Engineer: The site on our target, a bacterial HEAT repeat domain-containing protein, mixes leucines with acidic and basic side chains on a mostly helical surface. How does a nanobody cover the greasy parts without stranding the charges away from water?

The target sequence is: MSDRPDELKKLSEIAADMKLPSDIRRKAIEQLGAIYTHEALLVLLDIAANENLVNKDRDLALKQAREVIKKTSPQ

The starting nanobody is: QVQLQESGGGLVQAGGSLRLSCAASGNISGIYGMGWYRQAPGKEREFVAGILLGRFPFYADSVKGRFTISRDNAKNTVYLQMNSLKPEDTAVYYCAVGKPSVSSSSSIIYYWGQGTQVTVSS

Predicted structure:
């Protein structure tokens, strides 16, 4: 019922935690992209704009954000 | 509040070109993306082209290679150069910006222009 905000917050924290292995961070980013909501889009864009993160992860987040926008209708 | 001013639509023959402009004003801080959607009669509004974070363009498959989006960040203006136009491109084109909701950072508010008609005759 209200689990989506907690899921987004947890995935965002995982994606941004540079102490975690890179495969775990990238998996979190992919899971964010699979949600296909405006809220997940905002999280992906924050990741893409975060200069403290690895460029490969930022590029993945940007790719996921573009797909969400192309495949969802704006409200 | 964001206001969008579109211009550049019109009537053109197939194979021709048009350039659309959209200037954003008002409370423009926090805009994550600007772009263009279009809606033909009897069809749903569809994505055409966008720029994320002021510098990353991307396109719907149907317009790749023919349309080019660009942004003048100093003027908060986006442009859509439409080349090799086809009758299927006939639609009302809407400028759109997205930014986080003031009351909730987990949701998005879209602001829309009034639309500009593009008509491509065969």
């Amino acid at each position: 019922m209200s689990d989506r905000p907690d899921e987004l917050k947890k995935l965002s924290e995982i994606a941004a935690d540079m102490k975690l292995p890179s495969d775990i961070r990238r998996k979190a980013i992919e899971q964010l992209g699979a949600i296909y909501t405006h809220e997940a889009l905002l999280v992906l864009l924050d990741i893409a704009a975060n200069e403290n993160l690895v460029n490969k992860d930022r590029d993945l987040a940007l790719k996921q954000a573009r797909e969400v926008i192309k495949k969802t209708s704006p409200q | 509040q964001v206001q969008l001013q579109e211009s550049g639509g019109g009537l053109v023959q197939a194979g021709g070109s048009l350039r659309l402009s959209c200037a954003a004003s008002g409370n423009i801080s926090g805009i994550y993306g600007m772009g263009w959607y279009r809606q033909a009669p009897g069809k749903e509004r569809e994505f055409v082209a966008g720029i994320l974070l002021g510098r990353f363009p991307f396109y719907a498959d149907s317009v790749k290679g023919r349309f080019t989006i660009s942004r003048d960040n100093a003027k908060n203006t986006v442009y859509l150069q439409m080349n090799s136009l086809k009758p299927e491109d006939t639609a009302v084109y809407y400028c759109a910006v997205g930014k986080p909701s003031v009351s909730s950072s987990s949701s998005i508010i879209y602001y829309w222009g009034q639309g500009t008609q593009v008509t491509v005759s065969s």

Analyst: Every structure here is a model, and every binding outcome is a prediction drawn from such models rather than a measurement. Numbering is sequential along each chain, without an antibody scheme. Each step is compared with the template, the best design so far.

Engineer: The first step changes the binder's Leu52 to Pro and Tyr59 to Asn in CDR2, and Ser106 to Met in CDR3. On the target, Leu52 rests on Leu45, Leu62 and Ile69, Tyr59 grazes Lys70, and Ser106 meets Glu39. What happens?

Analyst: The combination is predicted to be deleterious, so the template stays. No reliable binding pose emerges. Proline may distort CDR2 and give up hydrophobic contact, but this step cannot separate the three mutations.

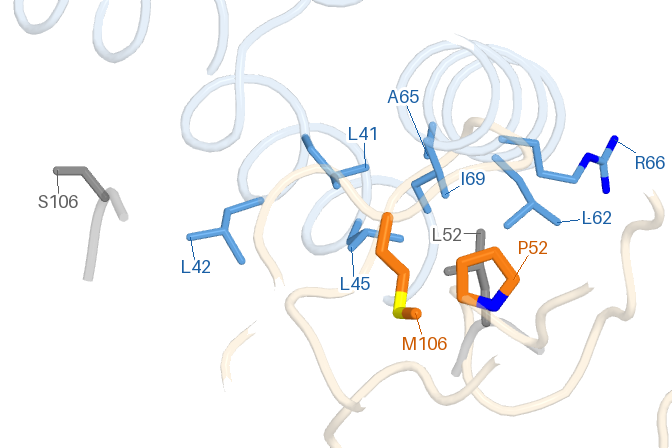
Leu52 to Pro and Ser106 to Met, overlaid on the template pose, with old side chains gray, new ones orange, and target residues, including Leu45, Leu62 and Ile69, blue. These views use one predicted model apiece and draw its polar contacts as dashes; the discussion ignores those that don't recur across predictions.

Engineer: What about Ser107 to Asn? This CDR3 serine only brushes the target's Glu39 and Leu42.

Analyst: It is predicted to be neutral and is not kept. Asparagine just reaches Leu42, so the exchange of small polar groups probably changes little.

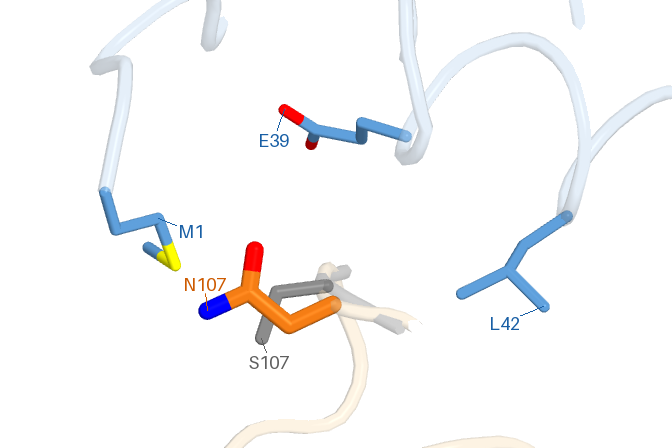
Ser107 to Asn, with target Glu39 and Leu42.

Engineer: Next come Tyr32 to Gln in CDR1, with Pro100 to Gln and Ile108 to Pro in CDR3. Tyr32 lies against target Leu41 and Leu45, Pro100 against Leu42, and Ile108 against His38, Leu41 and Leu42.

Analyst: The calculation disfavors the set and cannot place the binder with confidence. Together the mutations plausibly strip nonpolar cover from the target's leucines.

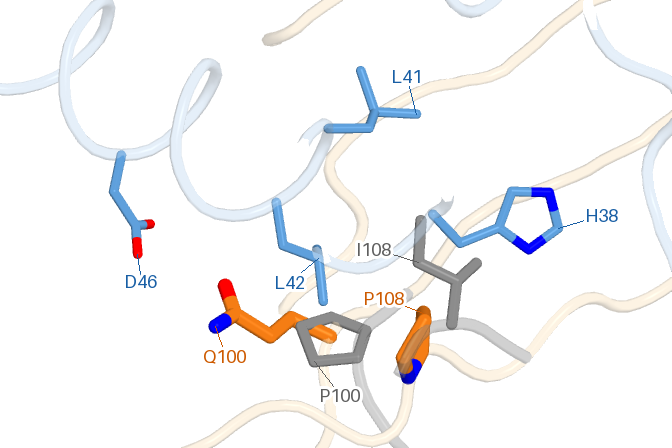
Ile108 to Pro and Pro100 to Gln on the template pose, near target His38, Leu41 and Leu42.

Engineer: And Phe58 to Met alone? That CDR2 ring sits against target Arg66, Ile69 and Lys70.

Analyst: It is expected to reduce affinity, and the pose becomes uncertain. Methionine is hydrophobic too, but a flat ring probably better spans the isoleucine and the carbon stems of the two basic residues.

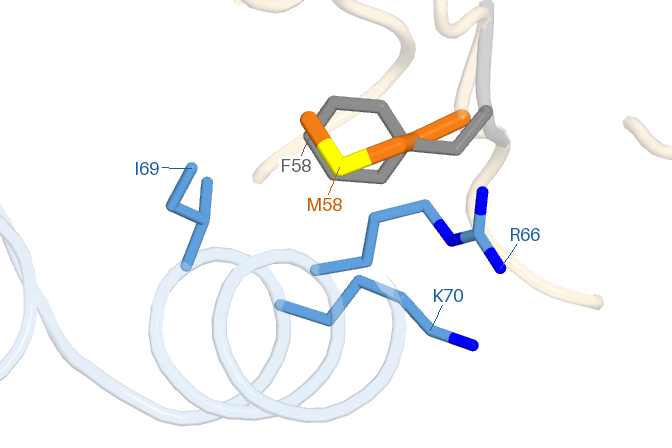
Phe58 to Met on the template pose, with target Arg66, Ile69 and Lys70.

Engineer: How do Phe56 to Met, Ile108 to Phe and Tyr110 to Ile fare? In CDR2, Phe56 touches target Leu62. In CDR3, Ile108 covers target His38, Leu41 and Leu42, and Tyr110 meets His38 and Pro74.

Analyst: They are disfavored by the calculation, with no dependable pose. All three replacements are hydrophobic, which suggests that shape matters, though it is unclear where.

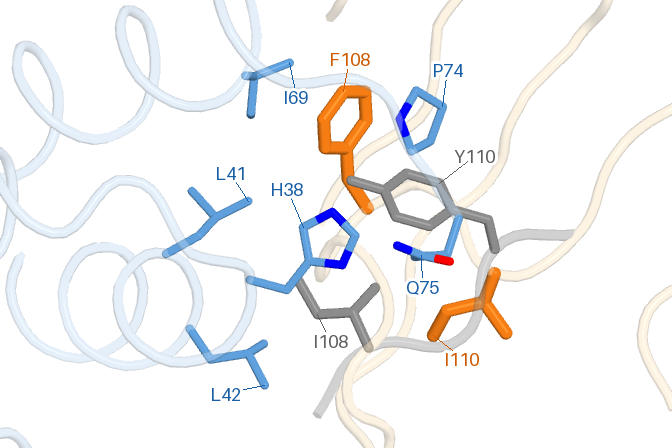
Ile108 to Phe and Tyr110 to Ile on the template pose, near target His38, Leu41 and Pro74.

Engineer: Now Tyr59 to Asn comes by itself, where the tyrosine grazes target Lys70.

Analyst: This is predicted to be beneficial and becomes the template. Asn59 still hardly reaches Lys70, but the binder's Asp61 gains a salt bridge to that lysine, and its Tyr32 a hydrogen bond to target Asp46. Some packing on target His38, Glu39 and Leu41 is lost. The benefit may be indirect, through a small resettling of the interface. It also points to the other two mutations as the trouble in the first step.

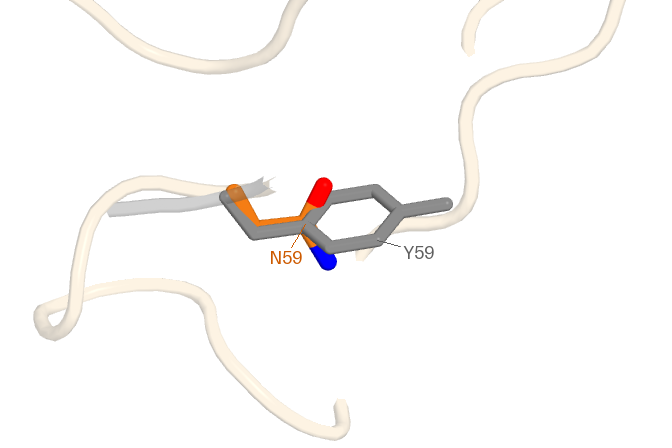
Tyr59 to Asn, with no target residue near enough to draw.

Engineer: What follows from Phe56 to Ser, at the ring resting on target Leu62?

Analyst: A large loss of affinity is expected, and no trustworthy pose remains. Serine is probably too small and polar to cover that leucine.

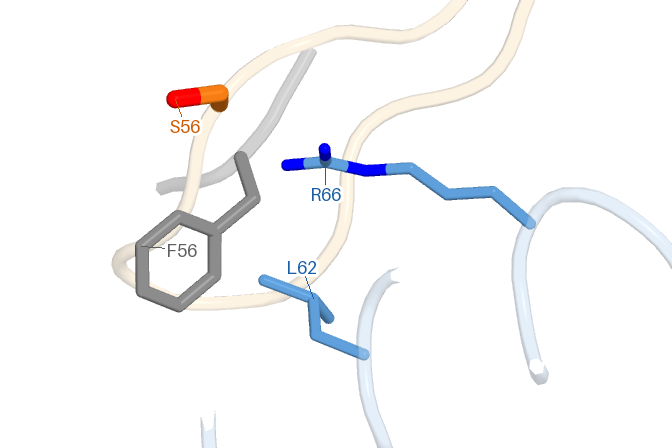
Phe56 to Ser on the template pose, with target Leu62 and Arg66.

Engineer: And Ser106 to Gly? In this template the serine only skims target Glu39 and Leu42.

Analyst: The calculation is indifferent, so serine stays. Gly106 makes a backbone-to-backbone hydrogen bond with Glu39 and some packing appears elsewhere, while the binder's Tyr32 loses its contacts with target Leu42 and Asp46. The gains and losses may cancel.

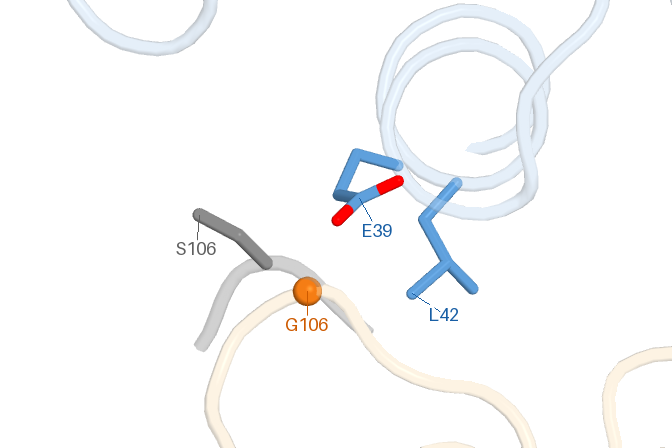
Ser106 to Gly, with target Glu39 and Leu42.

Engineer: Then come Phe58 to Ile, Asn59 to Lys and Ile108 to Leu. On the target, Phe58 covers Arg66, Ile69 and Lys70, Asn59 grazes Lys70, and Ile108 meets Leu41 and Leu42.

Analyst: These are strongly disfavored by the calculation, leaving the pose unresolved. Losing the ring and putting a positive charge near Lys70 are both plausible causes, but neither is isolated here.

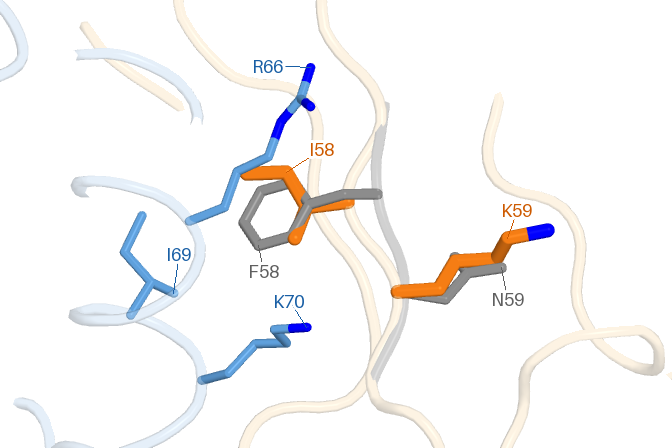
Phe58 to Ile and Asn59 to Lys on the template pose, with target Arg66, Ile69 and Lys70.

Engineer: What does Tyr110 to Trp do? The tyrosine lies against target His38 and Pro74.

Analyst: It is predicted to be highly deleterious. There is no credible pose to inspect, but the larger indole may not fit the available space.

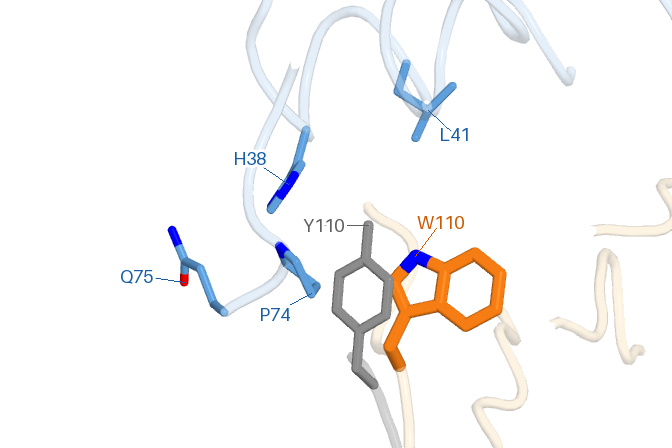
Tyr110 to Trp on the template pose, near target His38 and Pro74.

Engineer: How about Tyr32 to Leu? The tyrosine now contacts target Leu42 and Leu45 and hydrogen bonds to Asp46.

Analyst: That is expected to enhance affinity greatly, and it joins Asn59 in the template. Leu32 keeps only the packing against Leu45. A compact aliphatic group may sit more comfortably there, but the contacts alone do not explain so large a gain.

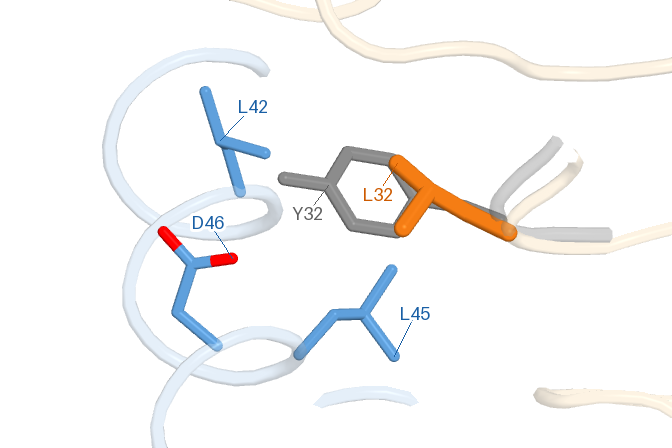
Tyr32 to Leu, with target Leu42, Leu45 and Asp46.

Engineer: Next are Leu32 to Lys, Asn59 to Asp and Ile109 to Tyr. Leu32 rests on target Leu45, Asn59 brushes target Lys70, and Ile109 in CDR3 has no stable contact.

Analyst: The calculation favors this set, and all three enter the template. Lys32 forms a salt bridge with target Asp46. Asp59 scarcely touches Lys70, Tyr109 finds no steady partner, and the binder's Asp61 loses its bridge to Lys70. The new charge pair is a likely contributor, though no mutation can be credited alone.

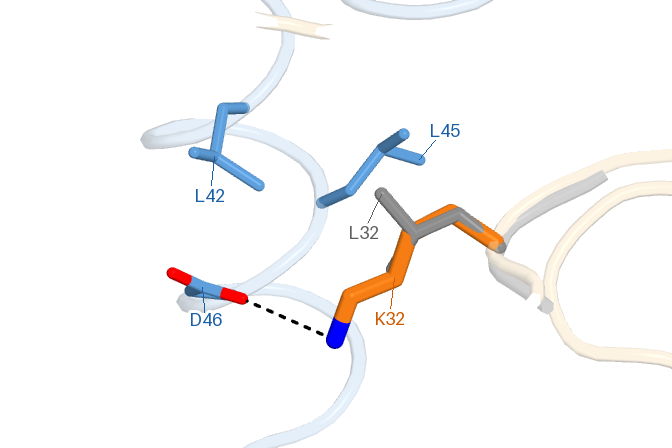
Leu32 to Lys, with target Leu42, Leu45 and Asp46.

Engineer: What of Phe56 to Lys, Asp59 to Gln and Ser107 to Ile? On the target, Phe56 covers Leu62, Asp59 grazes Lys70, and Ser107 now leans on Glu39.

Analyst: They are expected to reduce affinity sharply, and the binder has no clear placement. As with serine at 56, removing the ring from Leu62 may be costly, although the other mutations could contribute.

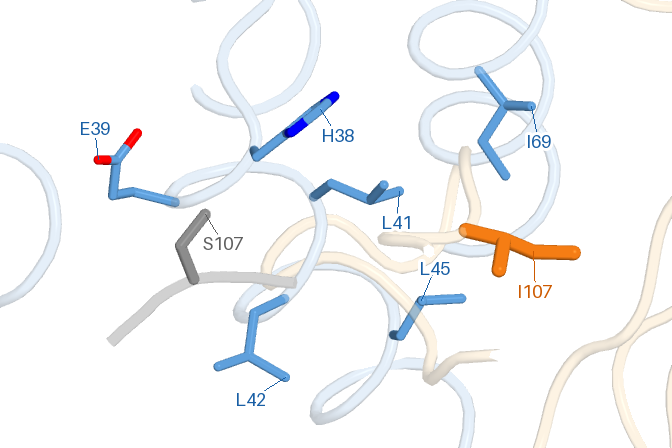
Ser107 to Ile on the template pose, near target His38, Glu39 and Leu42.

Engineer: Consider Phe58 to Asp, Pro100 to Tyr and Ser107 to Tyr. Phe58 spans target Arg66, Ile69 and Lys70, Pro100 meets target Leu42, and Ser107 target Glu39.

Analyst: The calculation strongly disfavors them. The pose shifts, with Asp58 forming salt bridges to Arg66 and Lys70, Tyr100 lying on target Leu42, Val43 and Asp46, and Tyr107 making no lasting contact. Despite some added packing elsewhere, position 58 leaves Ile69, the binder's Leu52 loses target Leu62 and Ile69, and its Ile108 loses target Leu41. Charge pairs apparently cannot repay the lost hydrophobic packing.

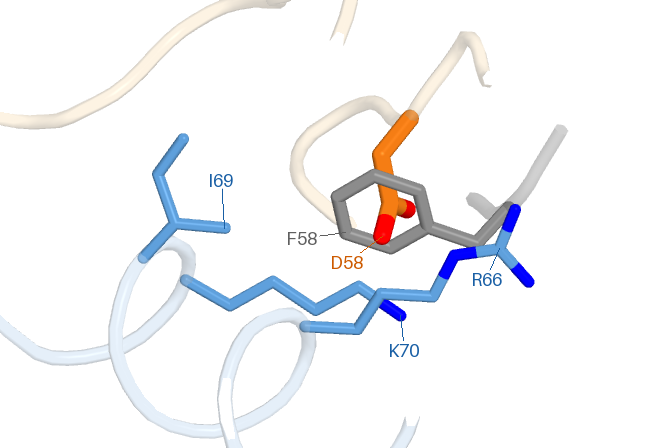
Phe58 to Asp, with target Arg66, Ile69 and Lys70.

Engineer: And Tyr110 to Val, at the ring beside target His38 and Pro74?

Analyst: Affinity is expected to stay about the same, so the template keeps tyrosine. Valine only brushes target His38 and Gln75, but the binder's Ile108 gains packing and a backbone hydrogen bond with His38, which may compensate.

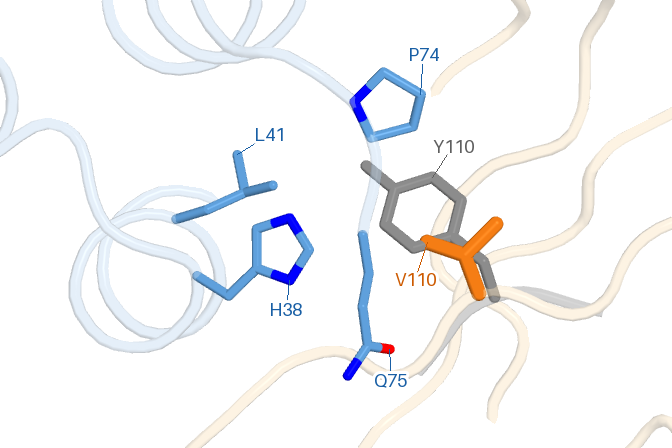
Tyr110 to Val, with target His38, Pro74 and Gln75.

Engineer: What about Val102 to Lys? This CDR3 valine has no consistent contact with the target.

Analyst: It is predicted to be deleterious. Lysine makes no steady contact either, so the interface offers no explanation. An effect on loop shape is possible.

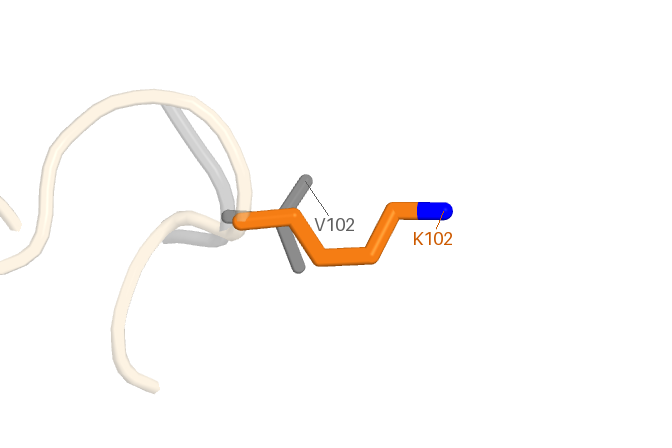
Val102 to Lys, with no target residue close enough to show.

Engineer: How do Leu53 to Asn, Ser106 to Met and Ser107 to Asp fare? Leu53 in CDR2 covers target Leu45, Ala48 and Ala49, Ser106 skims target Glu39 and Leu42, and Ser107 meets Glu39.

Analyst: A steep reduction in affinity is predicted. Asn53 hydrogen bonds to the backbone of Leu45, Met106 reaches target Leu8, and Asp107 grazes target His38 and Leu42. Uncovering the nonpolar patch and bringing an acid near Glu39 may both hurt.

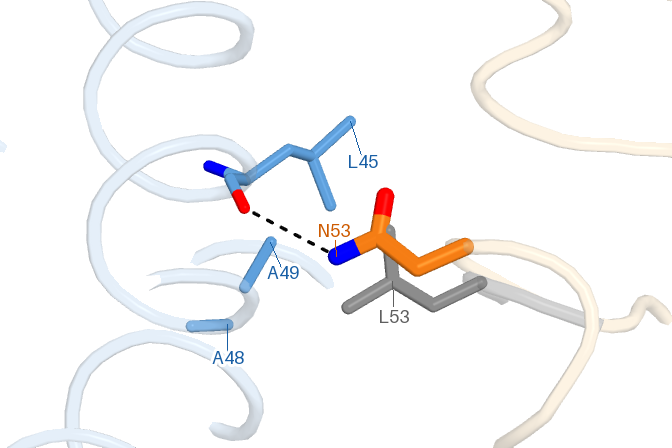
Leu53 to Asn, with target Leu45, Ala48 and Ala49.

Engineer: Which design comes out best overall?

Analyst: The template carrying Lys32, Asp59 and Tyr109, which the calculation strongly favors over the start and models with a confident interface.

Its sequence is: QVQLQESGGGLVQAGGSLRLSCAASGNISGIKGMGWYRQAPGKEREFVAGILLGRFPFDADSVKGRFTISRDNAKNTVYLQMNSLKPEDTAVYYCAVGKPSVSSSSSIYYYWGQGTQVTVSS

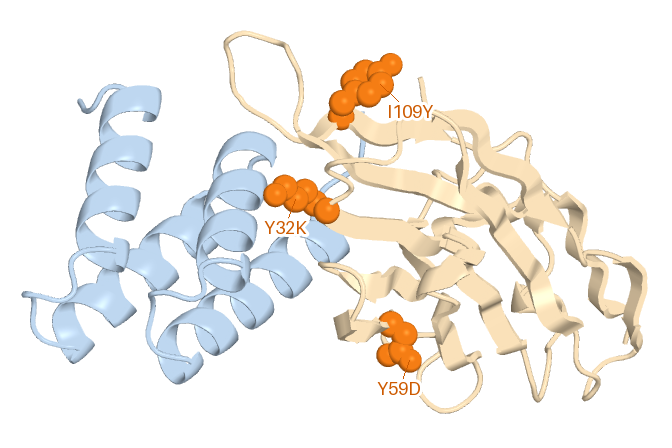
The whole final complex, with the target pale blue, the binder pale orange, and side chains that differ from the start as orange spheres.

Engineer: So what does this target want from a binder?

Analyst: The predictions favor a hydrophobic CDR2. Leu52 and Leu53 cover the target's nonpolar face around Leu45, Phe56 covers Leu62, and Phe58 spans Arg66, Ile69 and Lys70. Single mutations support both rings, while the evidence for the leucines comes from combined changes. In CDR3, Pro100 and Ile108 cover target Leu42, with Ile108 also on Leu41. The framework adds Phe47 against target Ile69 and Lys70, and Tyr37 and Trp112 against Pro74, though no step varies those three.

At binder position 32, the predictions favor leucine over tyrosine, and then a lysine paired with target Asp46 when it comes with Asp59 and Tyr109. Position 59 does better with a small polar residue than with tyrosine, and position 110 accepts tyrosine or valine. The predictions argue against tryptophan at 110, lysine at 102, and above all trading CDR2's hydrophobic cover for polar groups, even ones that form new hydrogen bonds or salt bridges.